Designing an antibody against the chaperone NapD

The chemical problem at this site on bacterial NapD is its mixed surface. Hydrophobic side chains lie among acidic and basic ones, and its strands and loops offer backbone groups for hydrogen bonding. A binder has to cover the greasy parts without burying polar groups that have no partner.

Target sequence: MVVSGLLVNTLPEKLEQVKKELGTIKGVEINSVVDDYKIIVIIESKTVEEEVAVSKEIAAMDGVLGINLAYHHFEENEADD

Starting antibody Fv: VH: QVQLVQSGAEVKKPGASVKVSCKASGYTFTDYSISWVRQAPGQGLEWMGVIFYDGKTKYAQKLQGRVTMTTDTSTSTAYMELRSLRSDDTAVYYCARDSGLGPDVWGQGTTVTVSS VL: DIQMTQSPSSLSASVGDRVTITCRASEDVLLVLSWYQQKPGKAPKLLIYAASKLQTGVPSRFSGSGSGTDFTLTISSLQPEDFATYYCQQDLKGTTFGQGTKLEIK

Backbone model:
Amino acid sequence: MVVSGLLVNTLPEKLEQVKKELGTIKGVEINSVVDDYKIIVIIESKTVEEEVAVSKEIAAMDGVLGINLAYHHFEENEADD
Amino acid sequence: QVQLVQSGAEVKKPGASVKVSCKASGYTFTDYSISWVRQAPGQGLEWMGVIFYDGKTKYAQKLQGRVTMTTDTSTSTAYMELRSLRSDDTAVYYCARDSGLGPDVWGQGTTVTVSS
Amino acid sequence: DIQMTQSPSSLSASVGDRVTITCRASEDVLLVLSWYQQKPGKAPKLLIYAASKLQTGVPSRFSGSGSGTDFTLTISSLQPEDFATYYCQQDLKGTTFGQGTKLEIK
Repeated sequence: MVVSGLLVNTLPEKLEQVKKELGTIKGVEINSVVDDYKIIVIIESKTVEEEVAVSKEIAAMDGVLGINLAYHHFEENEADD
Repeated sequence: QVQLVQSGAEVKKPGASVKVSCKASGYTFTDYSISWVRQAPGQGLEWMGVIFYDGKTKYAQKLQGRVTMTTDTSTSTAYMELRSLRSDDTAVYYCARDSGLGPDVWGQGTTVTVSS
Repeated sequence: DIQMTQSPSSLSASVGDRVTITCRASEDVLLVLSWYQQKPGKAPKLLIYAASKLQTGVPSRFSGSGSGTDFTLTISSLQPEDFATYYCQQDLKGTTFGQGTKLEIK
């Protein structure tokens, strides 16, 4: 299980469009919006390869200028603690 | 080769305006924003703002009302205009392209001197 | 505004030394922190992004670590060309630079 956070830089006019498109991707959750053009998203996936694929899809969206790693977390077990 | 080339040095009097140009080449201009950063003599870097290719801007709070950033996509050129110049606006002004990872390729800098 | 405070403000070291420079944010900036190198009369050069990721073309003796509010840039074996001023930068909420750390030859 891989959990990572991305800072998604958008064109300000495309912010709502990008938010809508992010909501269509499995394993992606919008955490918050910063400065009216940056979106923090959480990606949860089974493998690093799947996380990279999701990140690539986000980076290619219309209105996304770039992405930056904002948070990185690996879960080594799935027990609630 | 990715390159940002800025206009030449300027000497201005207090109260005047300055407009610095930043011509981009070697990449798709509309894929990146342009940030402007200045550096007063002997001082650190100060972010001024960012302009997106669609003309939207975000400015540093302390420069609101005095700065205007624009682009001309037909010439791949960004502009920064600072008005009502004061002596503490003396600095080197940099443009830099930004993909969301922070400024990665910087122009050579434009020295603006504000003196009586 | 998020304030970025670097330590030390200046540092003298010899070629071959291991050097560390720290950067502290006034608020949590997650991993959204970059390091820049600037030589006199030159534009800054990006070294590290996302706290620890090495920019293309940057020598492997540079490394970054940290998250949240405390970050470190390390040069494992100082070279003559590494004498410069180093800046950290957060880009999470607005954009702010640290005040710089000047690295001088001893």

Every structure and binding outcome here comes from computation, and none has been measured. HC and LC mark the antibody's heavy and light chains, numbered sequentially along each; residues without either label belong to NapD. Each step applies its swaps to the running best, initially the starting design, and is judged against it.

Step 1. Are HC S33F, HC F52Y and LC L30F together expected to enhance or reduce affinity? Result: They are expected to reduce it sharply, and are dropped. In the starting design, HC S33 grazes L65, HC F52 packs against L11, P12, Y37 and L65, and LC L30 rests on A70. The variant has no reliable modelled pose, so its contacts are unknown. Every swap adds bulk, which may crowd the interface, but this step cannot single one out.

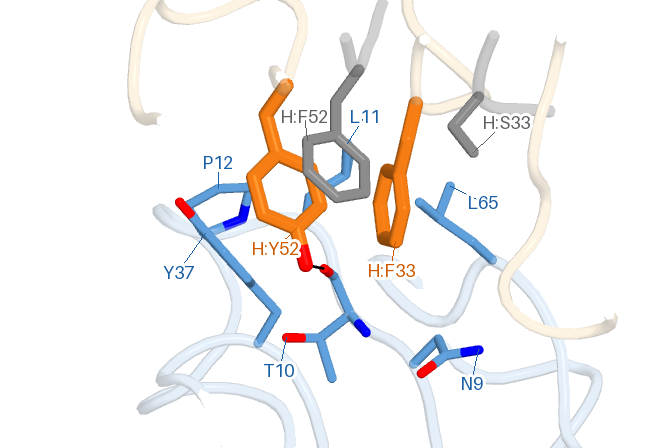
HC F52Y and HC S33F near NapD L11, P12, Y37 and L65, with old side chains gray, new ones orange and target residues blue. Throughout, dashed lines are the polar contacts of just the one model drawn; a bond that most other predictions lack is treated as absent in the text.

Step 2. If only swaps that improve predicted binding are worth keeping, does HC S99W qualify? Result: It does not; predicted binding falls steeply. HC S99, in CDR-H3, makes a backbone-to-backbone hydrogen bond with G66, and the tryptophan variant cannot be placed with confidence. A loop that comes this close to a target strand may have no room for an indole ring.

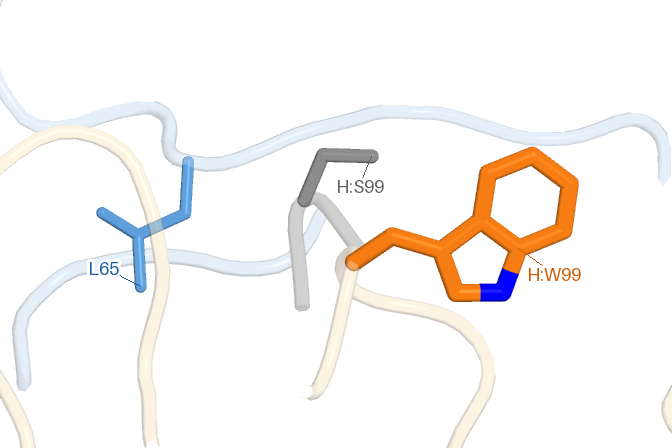
HC S99W beside NapD L65.

Step 3. How would HC K56S, HC L101E and LC K93R change the interaction? Result: They are predicted to strengthen it, and this variant becomes the running best. HC S56 packs on P12 as the lysine did, and LC R93 keeps the contact with V34. HC L101 lay against N68, whereas the glutamate only brushes I67 and N68. These contacts do not explain the gain, and the credit belongs to the set as a whole.

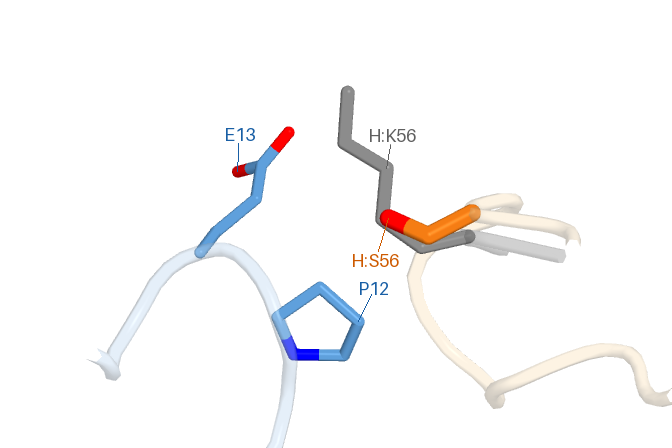
HC K56S near NapD P12 and E13.

Step 4. Do HC Y53W, HC K58R and LC L92W leave binding intact? Result: No, they impair predicted binding and are not kept. HC W53 holds on to L11 but loses the tyrosine's contact with L65. HC R58 adds P12 to the lysine's packing on Y37. LC W92 retains the leucine's backbone hydrogen bond to K38 and also reaches L7, V34 and I40. The added hydrophobic contact does not yield a better design here.

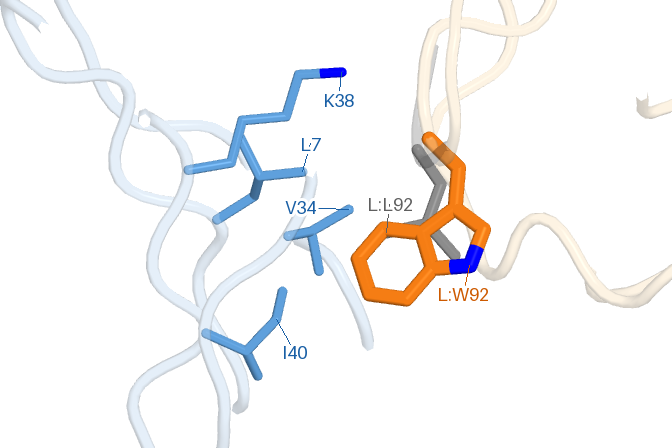
LC L92W among NapD L7, V34, K38 and I40.

Step 5. Should HC S56M, HC K58M and LC L92I raise or lower affinity? Result: They are expected to lower it greatly, so the running best stands. Beforehand, HC S56 touches P12, HC K58 lies on Y37 and the LC L92 backbone bonds to K38; afterwards no trustworthy pose emerges. Removing a positive charge near the acidic D35 and D36 could hurt, as could a β-branched residue in CDR-L3, but neither is tested alone.

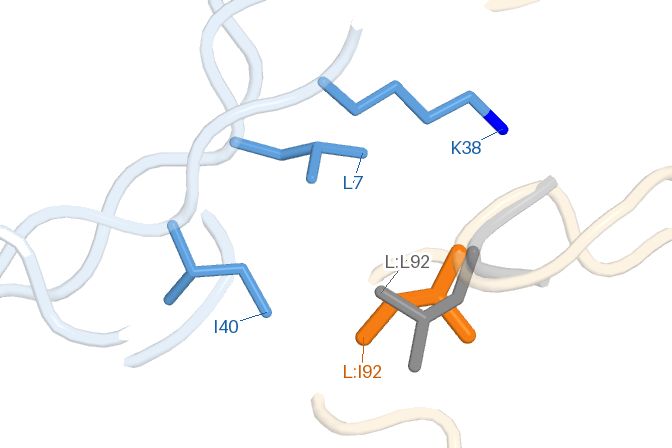
LC L92I near NapD L7, K38 and I40.

Step 6. Does LC A50N earn a place by improving binding? Result: It does not; predicted binding is about flat. The alanine scarcely reaches N68 and L69, while the asparagine packs on L69 and hydrogen bonds to its backbone. Elsewhere, the HC G100 backbone gains a bond to N68, and HC D54 loses contact with E13. The new bonds may only repay the cost of taking polar groups out of water.

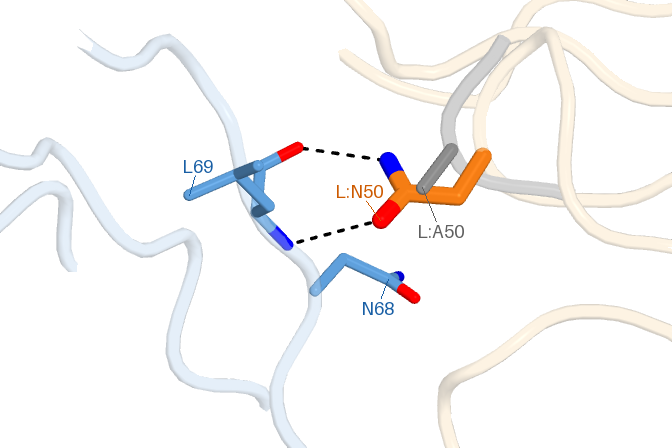
LC A50N beside NapD N68 and L69.

Step 7. What would HC D31W, HC D54Y and HC S56M do to the interaction? Result: They are predicted to weaken it severely and are discarded. In the running best, HC D31 just reaches L65, HC S56 meets P12, and HC D54 packs on L11 and E13, close to the latter's like charge. Removing that repulsion sounds helpful, yet the variant has no dependable pose. The combined bulk may be too much, though the cause is unresolved.

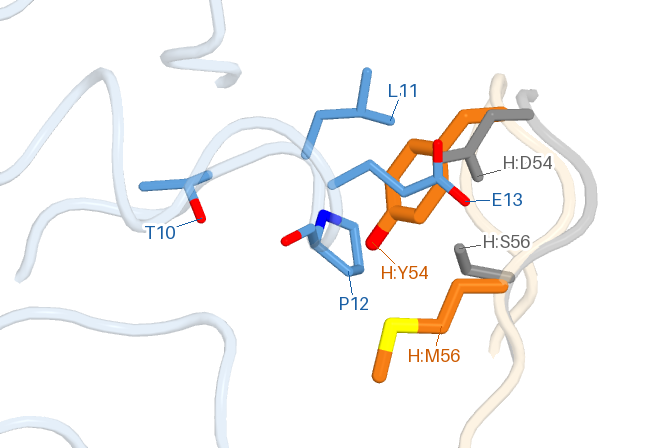
HC D54Y and HC S56M, laid onto the earlier design's pose, near NapD T10, L11, P12 and E13.

Step 8. Does binding hold up under HC S56K, HC S99I and LC D91W? Result: No, it is predicted to suffer, and the swaps are dropped. The restored HC K56 still packs on P12. HC S99 grazes L65 and G66, and the isoleucine grazes only G66. LC W91 keeps the backbone bond to K38 and gains packing on L7 and N68, but gives up the aspartate's salt bridge with K38. That lost charge pair is a plausible cause, though not an isolated one.

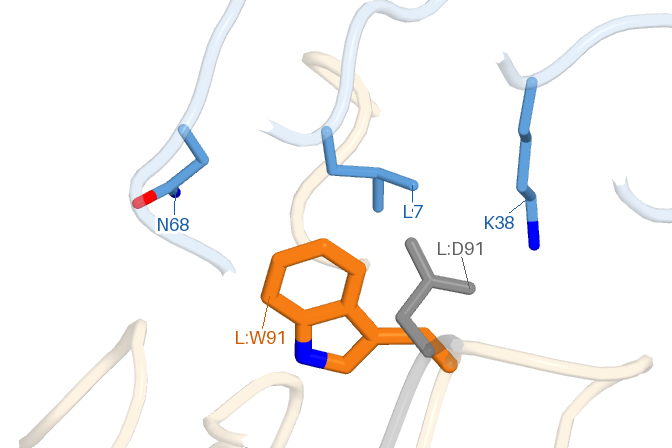
LC D91W near NapD L7, K38 and N68.

Step 9. Is HC F52Y on its own expected to be affinity-enhancing or affinity-reducing? Result: It is expected to be strongly reducing, and the phenylalanine stays. That ring sits against L11, P12, Y37 and L65, and with tyrosine the complex has no credible pose. The only addition is a hydroxyl, so this hydrophobic patch probably lacks either space or a partner for it. The same swap could be enough to account for step 1.

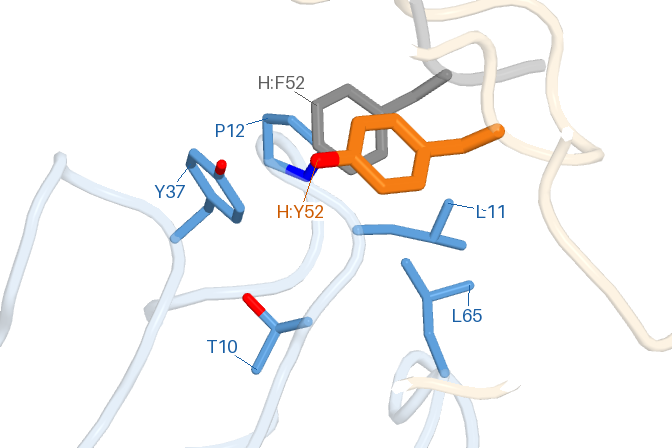
HC F52Y among NapD T10, L11, P12, Y37 and L65.

Step 10. Do HC G100K, LC A50R and LC D91S make the cut as an improvement? Result: They do not; predicted binding goes down. HC G100 had a backbone bond to N9, while the lysine only skims L65, G66 and N68. LC R50 packs on N68, which the alanine hardly reached. LC S91 keeps the backbone bond to K38 but, as in step 8, the salt bridge is gone. HC D54 also leaves E13, and LC L31 loses its backbone bond with A70 and its packing on Y71. Any of these losses may contribute.

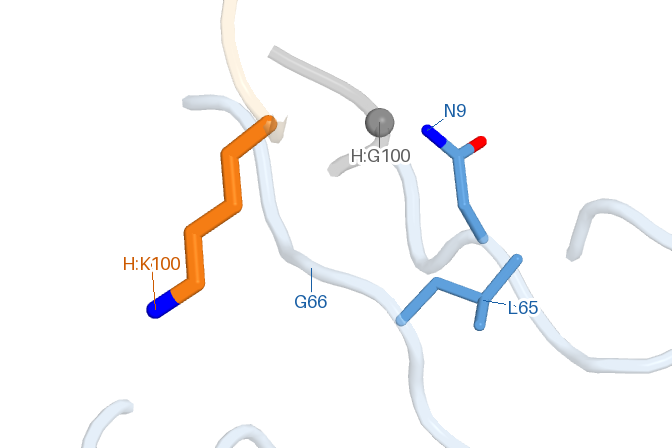
HC G100K near NapD N9, L65 and G66.

Step 11. How would HC Y53F alter the interaction? Result: It is predicted to change little, so the tyrosine stays. The phenylalanine still packs on L11, although the contact with L65 lapses, as does that between HC D54 and E13. The hydroxyl and the L65 contact at this position both appear dispensable.

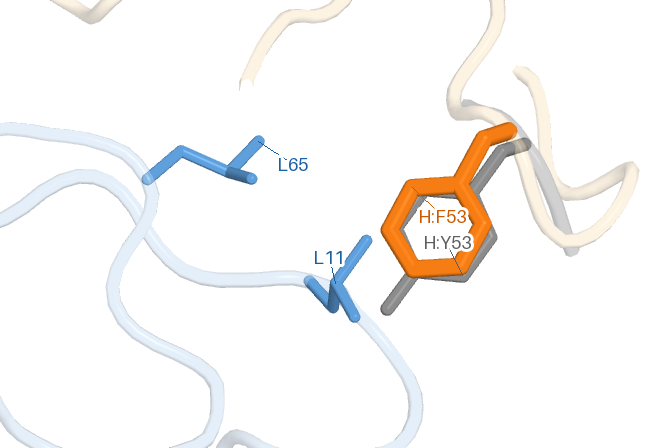
HC Y53F beside NapD L11 and L65.

Step 12. Is binding preserved with HC F52Y, HC Y53K and LC G94N? Result: No, it is predicted to be badly impaired, and none is kept. The swaps replace the HC rings that cover L11 and L65, along with the LC glycine whose backbone bonds to D35. No convincing pose is found. Since HC F52Y is so damaging alone, little can be learned about its companions.

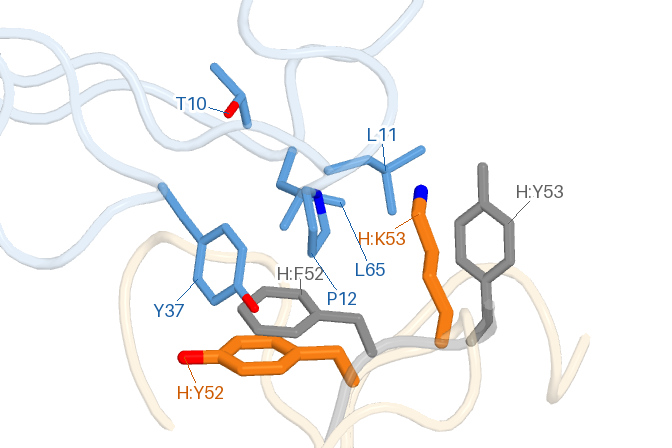
HC F52Y and HC Y53K near NapD L11, P12, Y37 and L65.

Step 13. Is LC L92W alone expected to help or harm affinity? Result: It is expected to harm it greatly, so the leucine remains. As in step 4, the tryptophan keeps the backbone bond to K38 and adds packing on L7, V34 and I40. HC G100 gains a backbone bond to N68, and HC D54 parts from E13. The contacts look favorable and do not explain the drop. The milder loss in step 4 suggests that the other swaps there partly compensate.

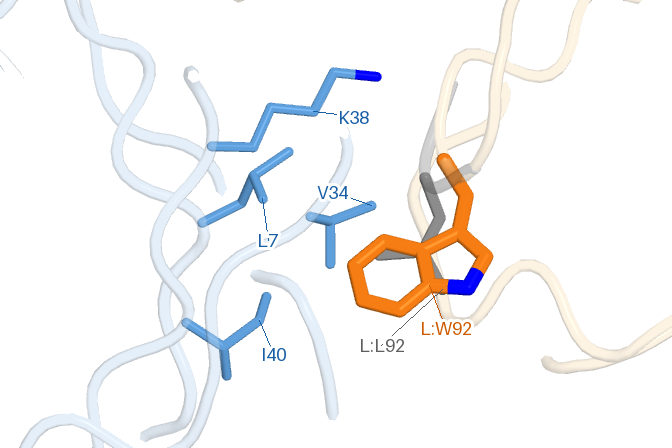
LC L92W against NapD L7, V34, K38 and I40.

Step 14. Do HC F52V, HC E101Y and LC G94N qualify as a gain? Result: They do not; predicted binding drops a long way. HC E101 only brushed I67 and N68, LC G94 bonded to D35, and HC F52 covered the patch around L11 and Y37. The variant's pose is too uncertain to read. Valine may be too small to fill the ring's place, which would fit a need for both size and nonpolar character, but the other swaps could share the blame.

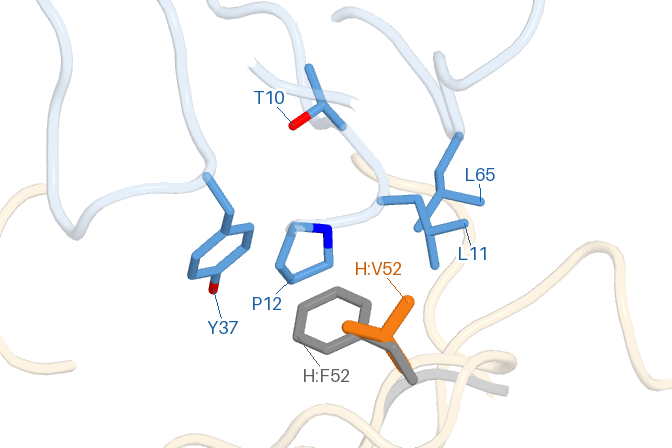
HC F52V, laid onto the earlier design's pose, near NapD L11, P12, Y37 and L65.

Step 15. What effect would LC G94K have on the interaction? Result: Likely almost none, according to the prediction, and the glycine stays. Lysine keeps the backbone hydrogen bond to D35 but forms no salt bridge with it. Meanwhile the HC G100 backbone switches its bond from N9 to N68. A contact made through the main chain can evidently survive a very different side chain.

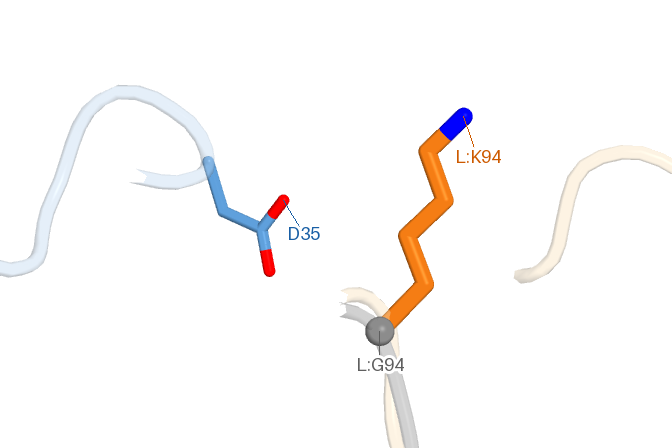
LC G94K beside NapD D35.

Step 16. Does HC G100N leave binding intact? Result: Yes, and it improves predicted binding, making this the running best. The glycine's backbone bond to N9 gives way to packing on G66, a side-chain bond to the I67 backbone, and bonds to N68 from both backbone and side chain. HC D54 loses contact with E13, and HC S56 with P12. A short amide that both donates and accepts hydrogen bonds seems well matched to this strand, which the long lysine of step 10 only skimmed.

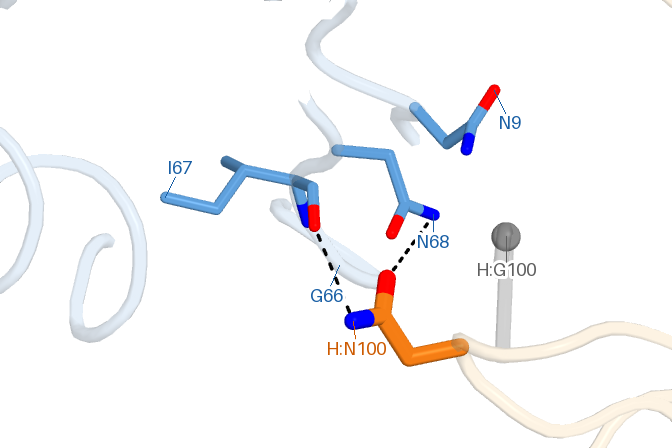
HC G100N near NapD N9, G66, I67 and N68.

The overall best carries HC K56S, HC L101E and LC K93R from step 3, plus HC G100N from step 16. It is predicted to bind far better than the starting design, with moderate confidence in the modelled interface.

Final design: VH: QVQLVQSGAEVKKPGASVKVSCKASGYTFTDYSISWVRQAPGQGLEWMGVIFYDGSTKYAQKLQGRVTMTTDTSTSTAYMELRSLRSDDTAVYYCARDSNEGPDVWGQGTTVTVSS VL: DIQMTQSPSSLSASVGDRVTITCRASEDVLLVLSWYQQKPGKAPKLLIYAASKLQTGVPSRFSGSGSGTDFTLTISSLQPEDFATYYCQQDLRGTTFGQGTKLEIK

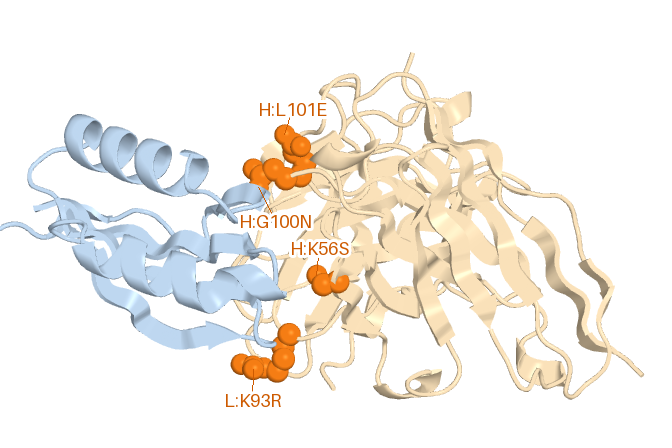
The whole final complex, with NapD pale blue, the antibody pale orange and the side chains that differ from the start as orange spheres.

What does NapD want from a binder? The predictions favor phenylalanine at HC 52 on the patch of L11, P12, Y37 and L65, flanked by tyrosine or phenylalanine at HC 53 and by HC K58 against Y37. Along the strand from G66 to N68, they favor a small residue at HC 99 and asparagine at HC 100. Aliphatic LC L30, LC L31 and LC V32 cover L7 and the stretch from L69 to H72, though none is varied alone. CDR-L3 supplies backbone bonds to K38 and D35, with LC R93 on V34 and an aspartate at LC 91 that is probably worth keeping for its salt bridge to K38.

The swaps the predictions most clearly disfavor are tyrosine at HC 52 and tryptophan at HC 99 or LC 92. Extra contacts alone do not ensure a gain, and the one swap that improves predicted binding by itself adds a compact polar side chain with hydrogen-bond partners within reach.